A binder for this site on RuvC, the bacterial nuclease that resolves Holliday junctions, had to reconcile different kinds of chemistry. The site combined strands rich in charged side chains, helices that mixed hydrocarbon with polar groups, and neighboring loops. Covering such a surface can bury nonpolar atoms, but it also takes water from polar groups, which then need new partners.

The target sequence was: MIVLGIDPGLANTGWGIIEERSGQVRCRAYGCIKTSAGSDLAVRLRHIADDVNAVVERYHPEEAAIEGVYFGANVRSAIPTAHARGAALVACSLCGVEVGEYTPMQIKQAVVGTGAADKAQVAYMVRTLLHLDHDPRPDHAADALACAICHTHLRRTAQLSKGSYMIERGNGYS

The starting binder, a 78-residue miniprotein, was: DEFDDAPGALTGVDKASAKEGLKMHRKIYKENKKKYSKDKAKRYLEAYKEFERLIKSGAKNKDLLKAEVKLSRVAPSQ

Predicted starting complex, target first:
Amino acid sequence: MIVLGIDPGLANTGWGIIEERSGQVRCRAYGCIKTSAGSDLAVRLRHIADDVNAVVERYHPEEAAIEGVYFGANVRSAIPTAHARGAALVACSLCGVEVGEYTPMQIKQAVVGTGAADKAQVAYMVRTLLHLDHDPRPDHAADALACAICHTHLRRTAQLSKGSYMIERGNGYS
Amino acid sequence: DEFDDAPGALTGVDKASAKEGLKMHRKIYKENKKKYSKDKAKRYLEAYKEFERLIKSGAKNKDLLKAEVKLSRVAPSQ
């Protein structure tokens, strides 16, 4: 399964493409979409949407994962993040890619095994789980890869929960 | 053409890098062991001890990588 992770930000939107097979994950590509504060907001959002579309067209992810905007975020960063998030979501939807949403705690829990993980722990786990020789750069790309890894864990749990309903009814994963 | 992870995938880790990974896992375990189930704490500690044993015995770089990755997969597991 190929998954696109997105770490939205108006100035910097991280993205990462991973492949999952039999519970193991590998990095295919990652990068960062940069926009200029000197450009109009609408132009910056179109740039993000266009580049997300280009990533989808190049790597053909089956599903995407995005970090949500949550209460407790700095208000000054929350609005630009929400703008970028909207642009990315629209681009995924136009390409027919379904998007899972995850909290920072869910991402940390799925990648490190604790929702209280610090930044260094997340970066280390992303690097080792994906067999990378260096931390992905910039940090936004690392966060996007973490989000994609999270999706591979939590989407499987959702599928198992549906299969568990089938187990209750007929005892079989199918 | 897929980027076969355009980043060069690791084929091994040296002893010094493995020791840094061991320190990282010790910190993760120590900070979070109260939240682990008994079964997970046991699996994590067993994988940690195996990685530590291979570091101390001077195992080959590819075997250190395998043990580190195995340990890193246990940490986020249920």

All structures and binding changes described here were predicted by computation, and none was observed in an experiment.

The first round put tryptophan in place of the binder's Phe3 and tyrosine in place of Ala6, and the predicted effect was stronger binding. Phe3 had rested against the target's Arg28, Ala29, Arg58 and Tyr59, whereas Trp3 lay along Glu19, Arg21 and Gln24 through Arg26. Ala6 had only grazed the target's Arg28; Tyr6 covered Arg26 through Arg28 and hydrogen-bonded to Glu19 and Arg28. The binder's Asp5 also gained a salt bridge to the target's Arg21. Aromatic rings with polar edges plausibly suited these long, charged side chains, though neither substitution could be credited alone. Both entered the working design.

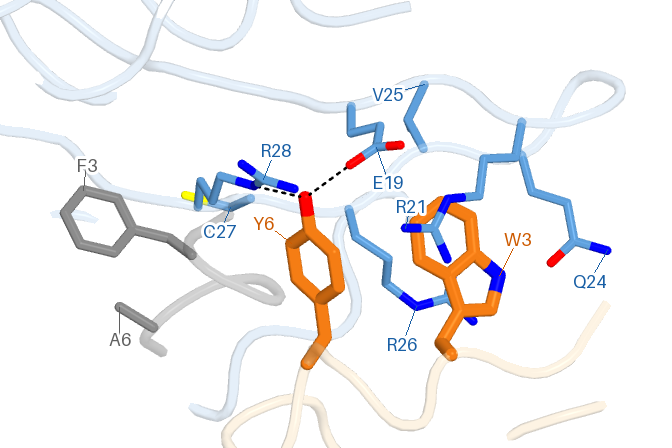
Tryptophan in place of Phe3 and tyrosine in place of Ala6 near the target's Glu19, Arg21, Arg26 and Arg28, with the old binder overlaid on the new pose, old side chains gray, new ones orange and target residues blue. In every panel, a dashed line is a polar contact in that particular model; the text goes by what most predictions agree on, which may be fewer bonds.

With asparagine in place of the binder's Leu10, the predicted strength of binding grew. Leu10 had touched the target's His131 through Asp133 and formed a backbone hydrogen bond with His131, while Asn10 kept no lasting contact. The binder's Thr11 and Val13, however, now settled against the target's Asp133, so the benefit may have come from a rearranged loop. Asn10 was carried forward.

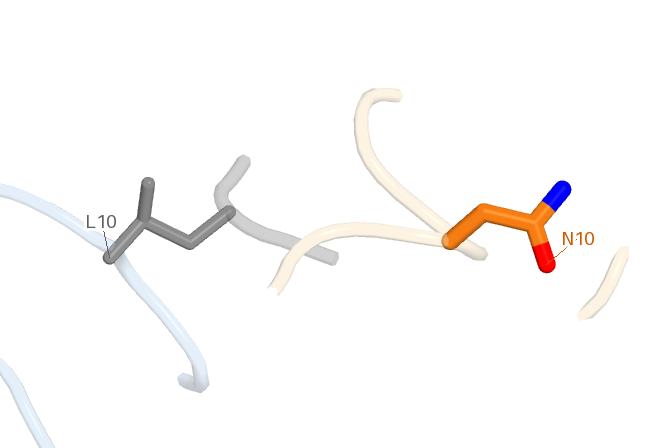
Asparagine in place of Leu10, with the old binder overlaid on the new pose.

When lysine in place of the binder's Gly21 and phenylalanine in place of Leu65 were modeled, the complex was greatly destabilized. Gly21 had skimmed the target's Tyr124, and Leu65 had leaned on His131. The variant could not be placed reliably, so crowding by either larger side chain remained a conjecture. The working design stood.

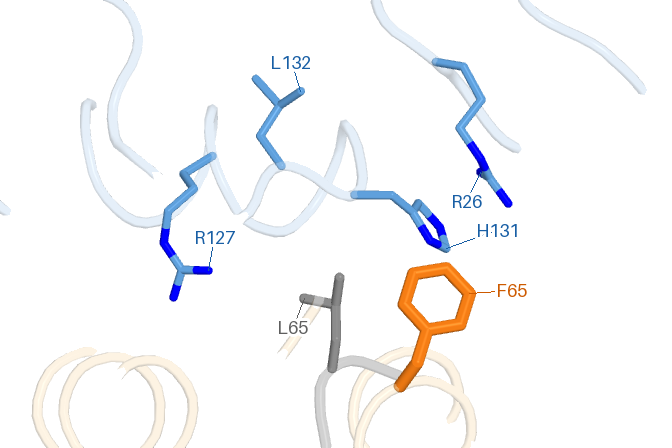
Phenylalanine in place of Leu65, overlaid on the earlier pose near the target's Arg127, His131 and Leu132.

The next substitution, tyrosine in place of the binder's Pro76, loosened the predicted hold on the target. The loop proline had rested on the target's Val111. Tyrosine reached Ala110, Leu129, Ile149 and His153, hydrogen-bonding to Thr152 and the Ile149 backbone. Losses elsewhere, including the bond from the binder's Asn32 to the target's Thr114, may have outweighed these gains, and proline stayed.

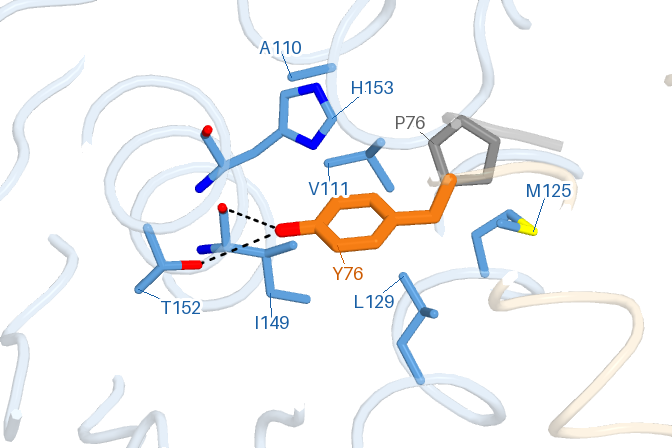
Tyrosine in place of Pro76 among the target's Ala110, Val111, Leu129, Ile149, Thr152 and His153.

Alanine in place of the binder's Asn32, together with tryptophan in place of Leu65, was expected to weaken binding. Trp65 added the target's Thr128 to the existing His131 contact, but Ala32 could not reproduce the amide's hydrogen bond to Thr114 and merely brushed Gly113. Either substitution could have been responsible, and neither was kept.

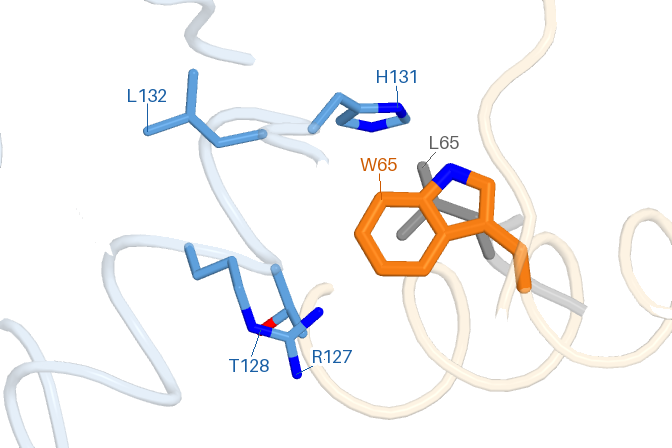
Tryptophan in place of Leu65 beside the target's Thr128 and His131.

For the variant with tyrosine in place of the binder's Lys27 and glutamate in place of Ala75, predicted binding strength shrank sharply. Tyr27 lay against the target's Gln121, giving up lysine's salt bridge to Asp118. Glu75 pressed on the target's Met125, where alanine had made only glancing contact. A lost ion pair and a carboxylate beside a nonpolar group were both plausible costs, and the pair was dropped.

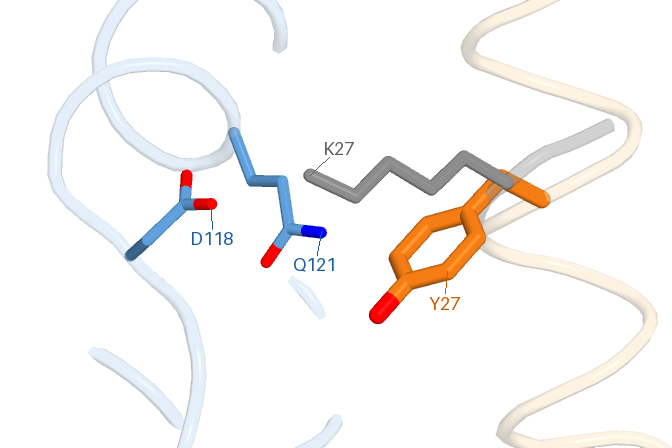
Tyrosine in place of Lys27 near the target's Asp118 and Gln121.

When lysine in place of the binder's Gly12 was modeled, the complex was destabilized. Glycine had sat at the edge of the target's Asp133, yet lysine found no steady partner despite its complementary charge, and the binder's Val13 left that aspartate. Glycine, which was retained, may have permitted a loop shape that other residues resist.

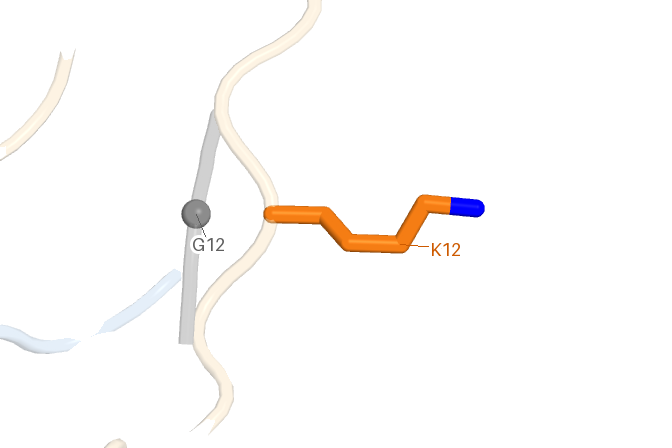
Lysine in place of Gly12 in the binder's loop.

Another round combined asparagine in place of the binder's Asp5 with valine in place of Ile28, and the computed hold became looser. The neutral amide lost the salt bridge to the target's Arg21, while the shorter valine kept Val112 and Gln121 but no longer reached Met125. Their separate costs were unknown, and both were discarded.

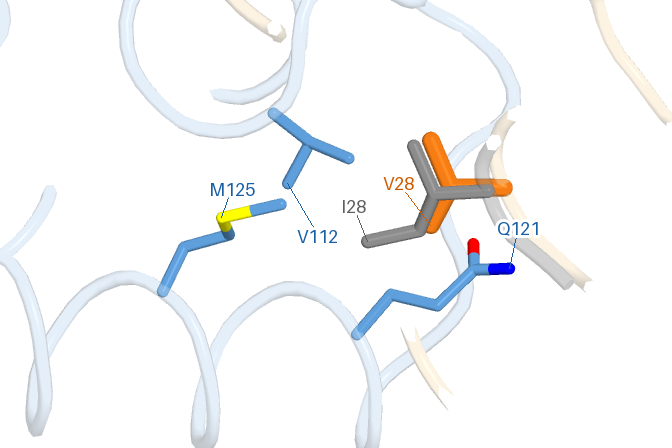
Valine in place of Ile28 facing the target's Val112, Gln121 and Met125.

The effect of asparagine in place of the binder's Ala75 and threonine in place of Pro76 was much weaker predicted binding. Asn75 hydrogen-bonded to the backbone of the target's Val112, and Thr76 added Leu129 to the Val111 contact. These local gains did not explain the result, although the binder's distant loop lost contacts with the target's Arg21 and Asp133. Neither substitution was adopted.

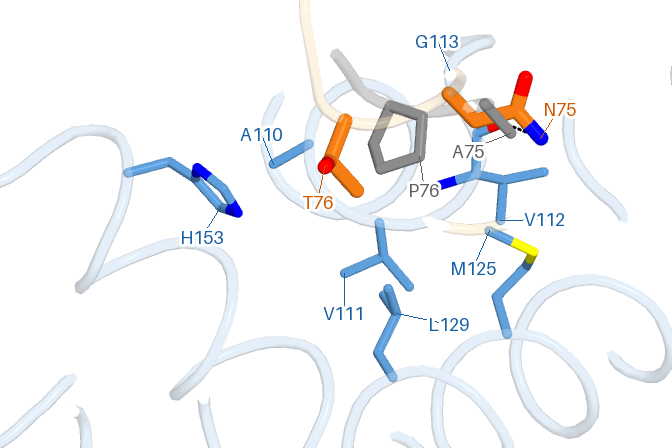
Asparagine in place of Ala75 and threonine in place of Pro76 near the target's Val111, Val112 and Leu129.

With valine in place of the binder's Met24, predicted binding strength persisted at about the same level. Methionine had spanned the target's Ala120, Gln121 and Tyr124, whereas valine touched only the tyrosine. The extra reach apparently mattered little, but the working design kept methionine.

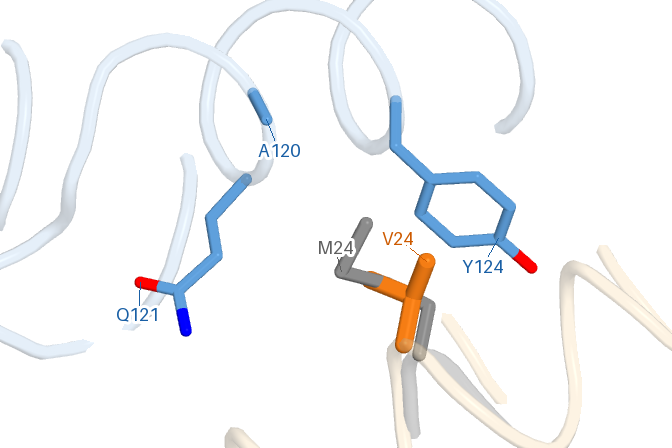
Valine in place of Met24 near the target's Ala120, Gln121 and Tyr124.

When isoleucine in place of the binder's Leu65 was modeled, the complex was destabilized. Leucine had fitted against the target's His131, which its isomer scarcely reached, and the loop contacts with the target's Arg21 and Asp133 also thinned. Since only the branching differed, shape appeared to count here as well as nonpolar character. Leucine remained.

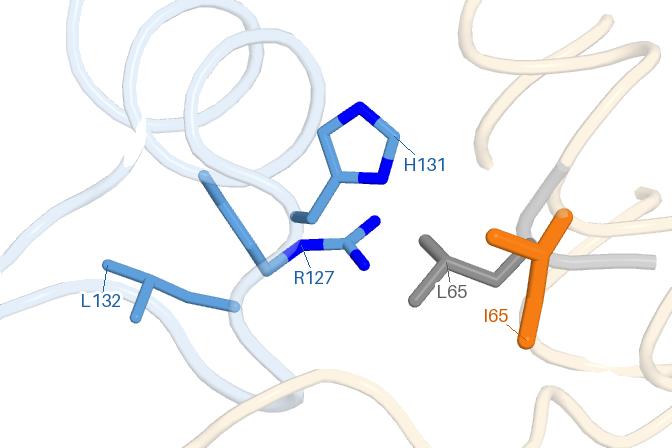
Isoleucine in place of Leu65 beside the target's His131.

Glutamine in place of the binder's Trp3 made for a looser predicted hold. The indole had covered the target's Glu19, Arg21, Gln24 and Arg26, but glutamine made no persistent contact. The pose shifted, and the binder's Glu2 and Asp5 both released the target's Arg21. The broad ring therefore seemed to anchor this segment, and it was preserved.

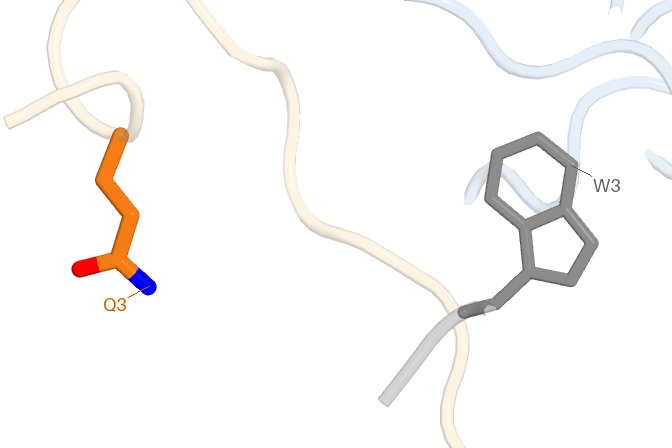
Glutamine in place of Trp3, with the old binder overlaid on the new pose.

With tryptophan in place of the binder's Arg73, binding was predicted to become far weaker. Arginine had lain against the target's polar Gln24; tryptophan met Val25 and Leu129 instead. The binder's Leu65 and Pro76 lost their contacts, suggesting that the rigid ring disturbed the seating of the third helix. The substitution was set aside.

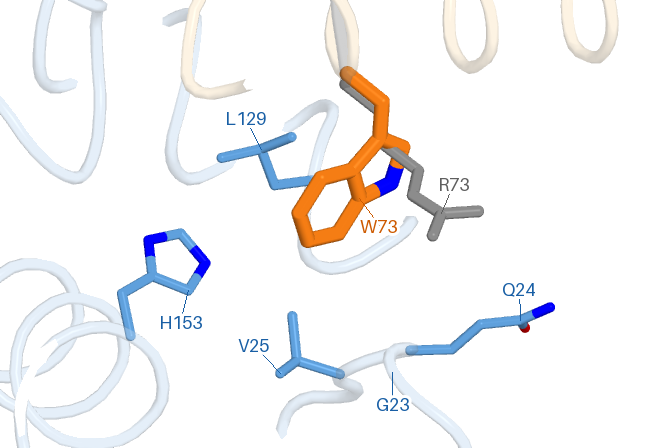
Tryptophan in place of Arg73 near the target's Gln24, Val25 and Leu129.

For the variant with lysine in place of the binder's Glu68, computed binding strength fell steeply. Glutamate had hydrogen-bonded to the target's Tyr124, touched Thr128 and formed a salt bridge with Arg127. Lysine kept only a packing contact with Tyr124. Reversing the charge presumably turned attraction to the arginine into repulsion, and glutamate stayed.

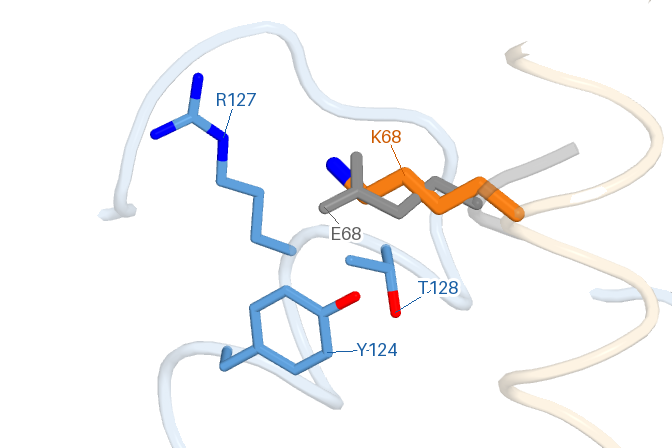
Lysine in place of Glu68 facing the target's Tyr124, Arg127 and Thr128.

Histidine in place of the binder's Ser72 greatly destabilized the modeled complex. Serine had fitted against the target's Met125 while hydrogen-bonding to Thr128. Histidine exchanged that bond for ones to the backbone of Ala110 and Val111, and the pose shifted. The ring was probably too large for the original arrangement, so serine was retained.

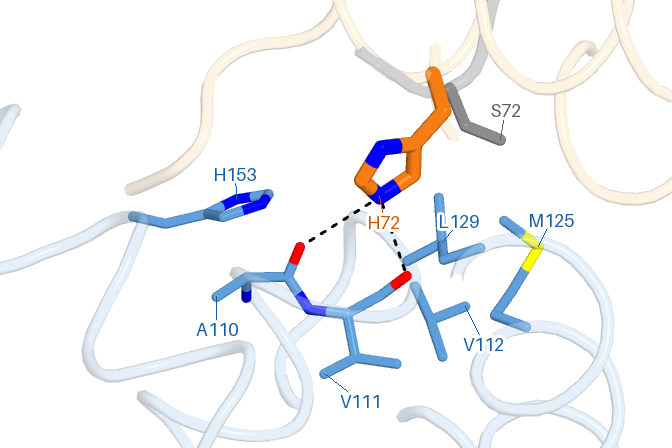
Histidine in place of Ser72 near the target's Ala110, Val111, Met125 and Leu129, with the old binder overlaid on the new pose.

A further round placed glutamate at both His25 and Leu65 of the binder, and the predicted hold was far looser. His25 had hydrogen-bonded to and rested on the target's Tyr124, while Leu65 had met His131. No trustworthy pose emerged. Burying either carboxylate could have been costly, but the cause stayed unresolved, and neither was carried forward.

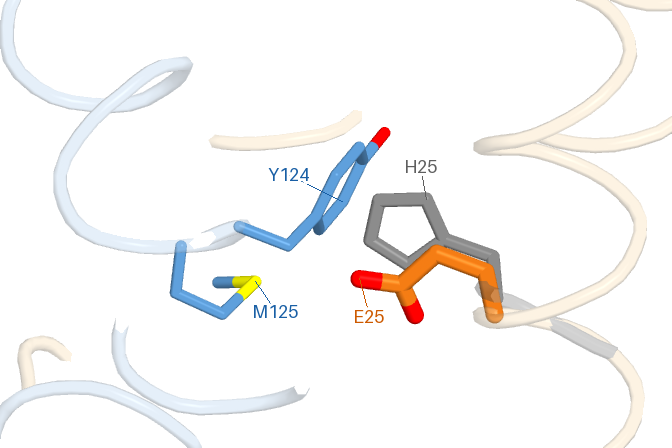
Glutamate in place of His25, overlaid on the earlier pose beside the target's Tyr124 and Met125.

Alanine in place of both Gly12 and Val69 in the binder was predicted to weaken binding. Ala69 still touched the target's His131, though with less hydrocarbon to offer. Ala12 lost glycine's light contact with the target's Asp133, and the binder's Val13 withdrew as it had with Lys12. This fitted a preference for glycine without isolating it, and the working design was unchanged.

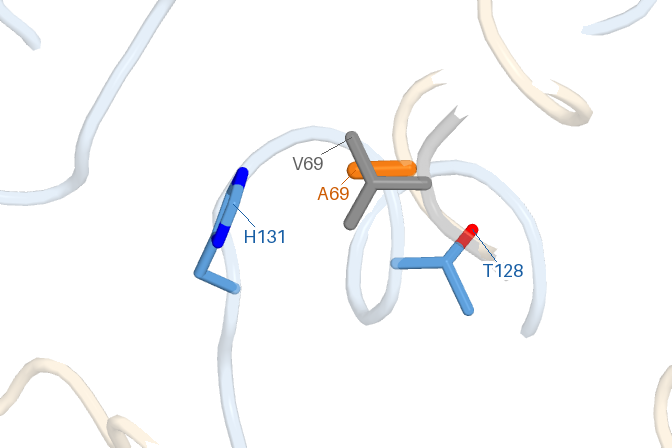
Alanine in place of Val69 near the target's Thr128 and His131.

With glutamate in place of the binder's Thr11 and phenylalanine in place of Pro76, predicted binding strength shrank. Glu11 kept threonine's contact with the target's Asp133 but brought like charges together. Phe76 spread from the target's Val111 to Ala110, Leu129, Ile149 and His153, while the binder's Asn32 lost its bond to Thr114, as it had with Tyr76. Either substitution may have hurt, and both were declined.

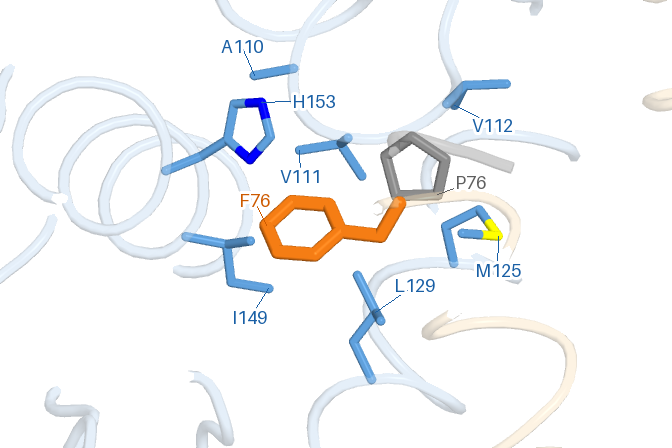
Phenylalanine in place of Pro76 among the target's Ala110, Val111, Leu129, Ile149 and His153.

The best design thus carried Trp3, Tyr6 and Asn10. It was predicted to bind far better than the starting binder, with a confidently modeled interface.

Its sequence was: DEWDDYPGANTGVDKASAKEGLKMHRKIYKENKKKYSKDKAKRYLEAYKEFERLIKSGAKNKDLLKAEVKLSRVAPSQ

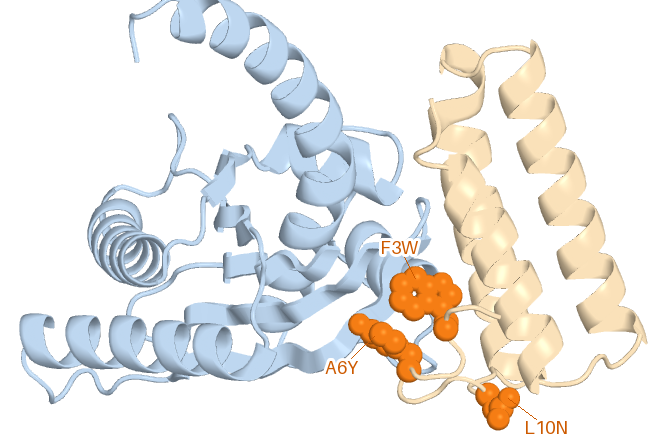
The final complex, with the target pale blue, the binder pale orange and the side chains that differ from the start as orange spheres.

The predictions favored a binder that laid aromatic rings at positions 3 and 6 across the target's strands, with Asp5 near the target's Arg21. In the following loop they favored asparagine over leucine at 10 and glycine at 12, with Thr11 and Val13 against the target's Asp133. On the helices, the clearest preferences were for an acid at 68 facing the target's Tyr124 and Arg127, a small hydroxyl side chain at 72 facing Thr128, leucine at 65 against His131, and arginine over tryptophan at 73. The binder's His25, Lys27, Ile28 and Asn32 supplied further hydrogen bonding, charge pairing and packing, although they were only altered in pairs with other positions, while position 24 tolerated a smaller nonpolar residue.

The models argued against a positive charge at 68, bulky rings at 72 or 73, and the replacements tried for Ala75 and Pro76. Added local contacts repeatedly accompanied weaker predicted binding, so the favored side chains were those that fitted while leaving the rest of the interface seated.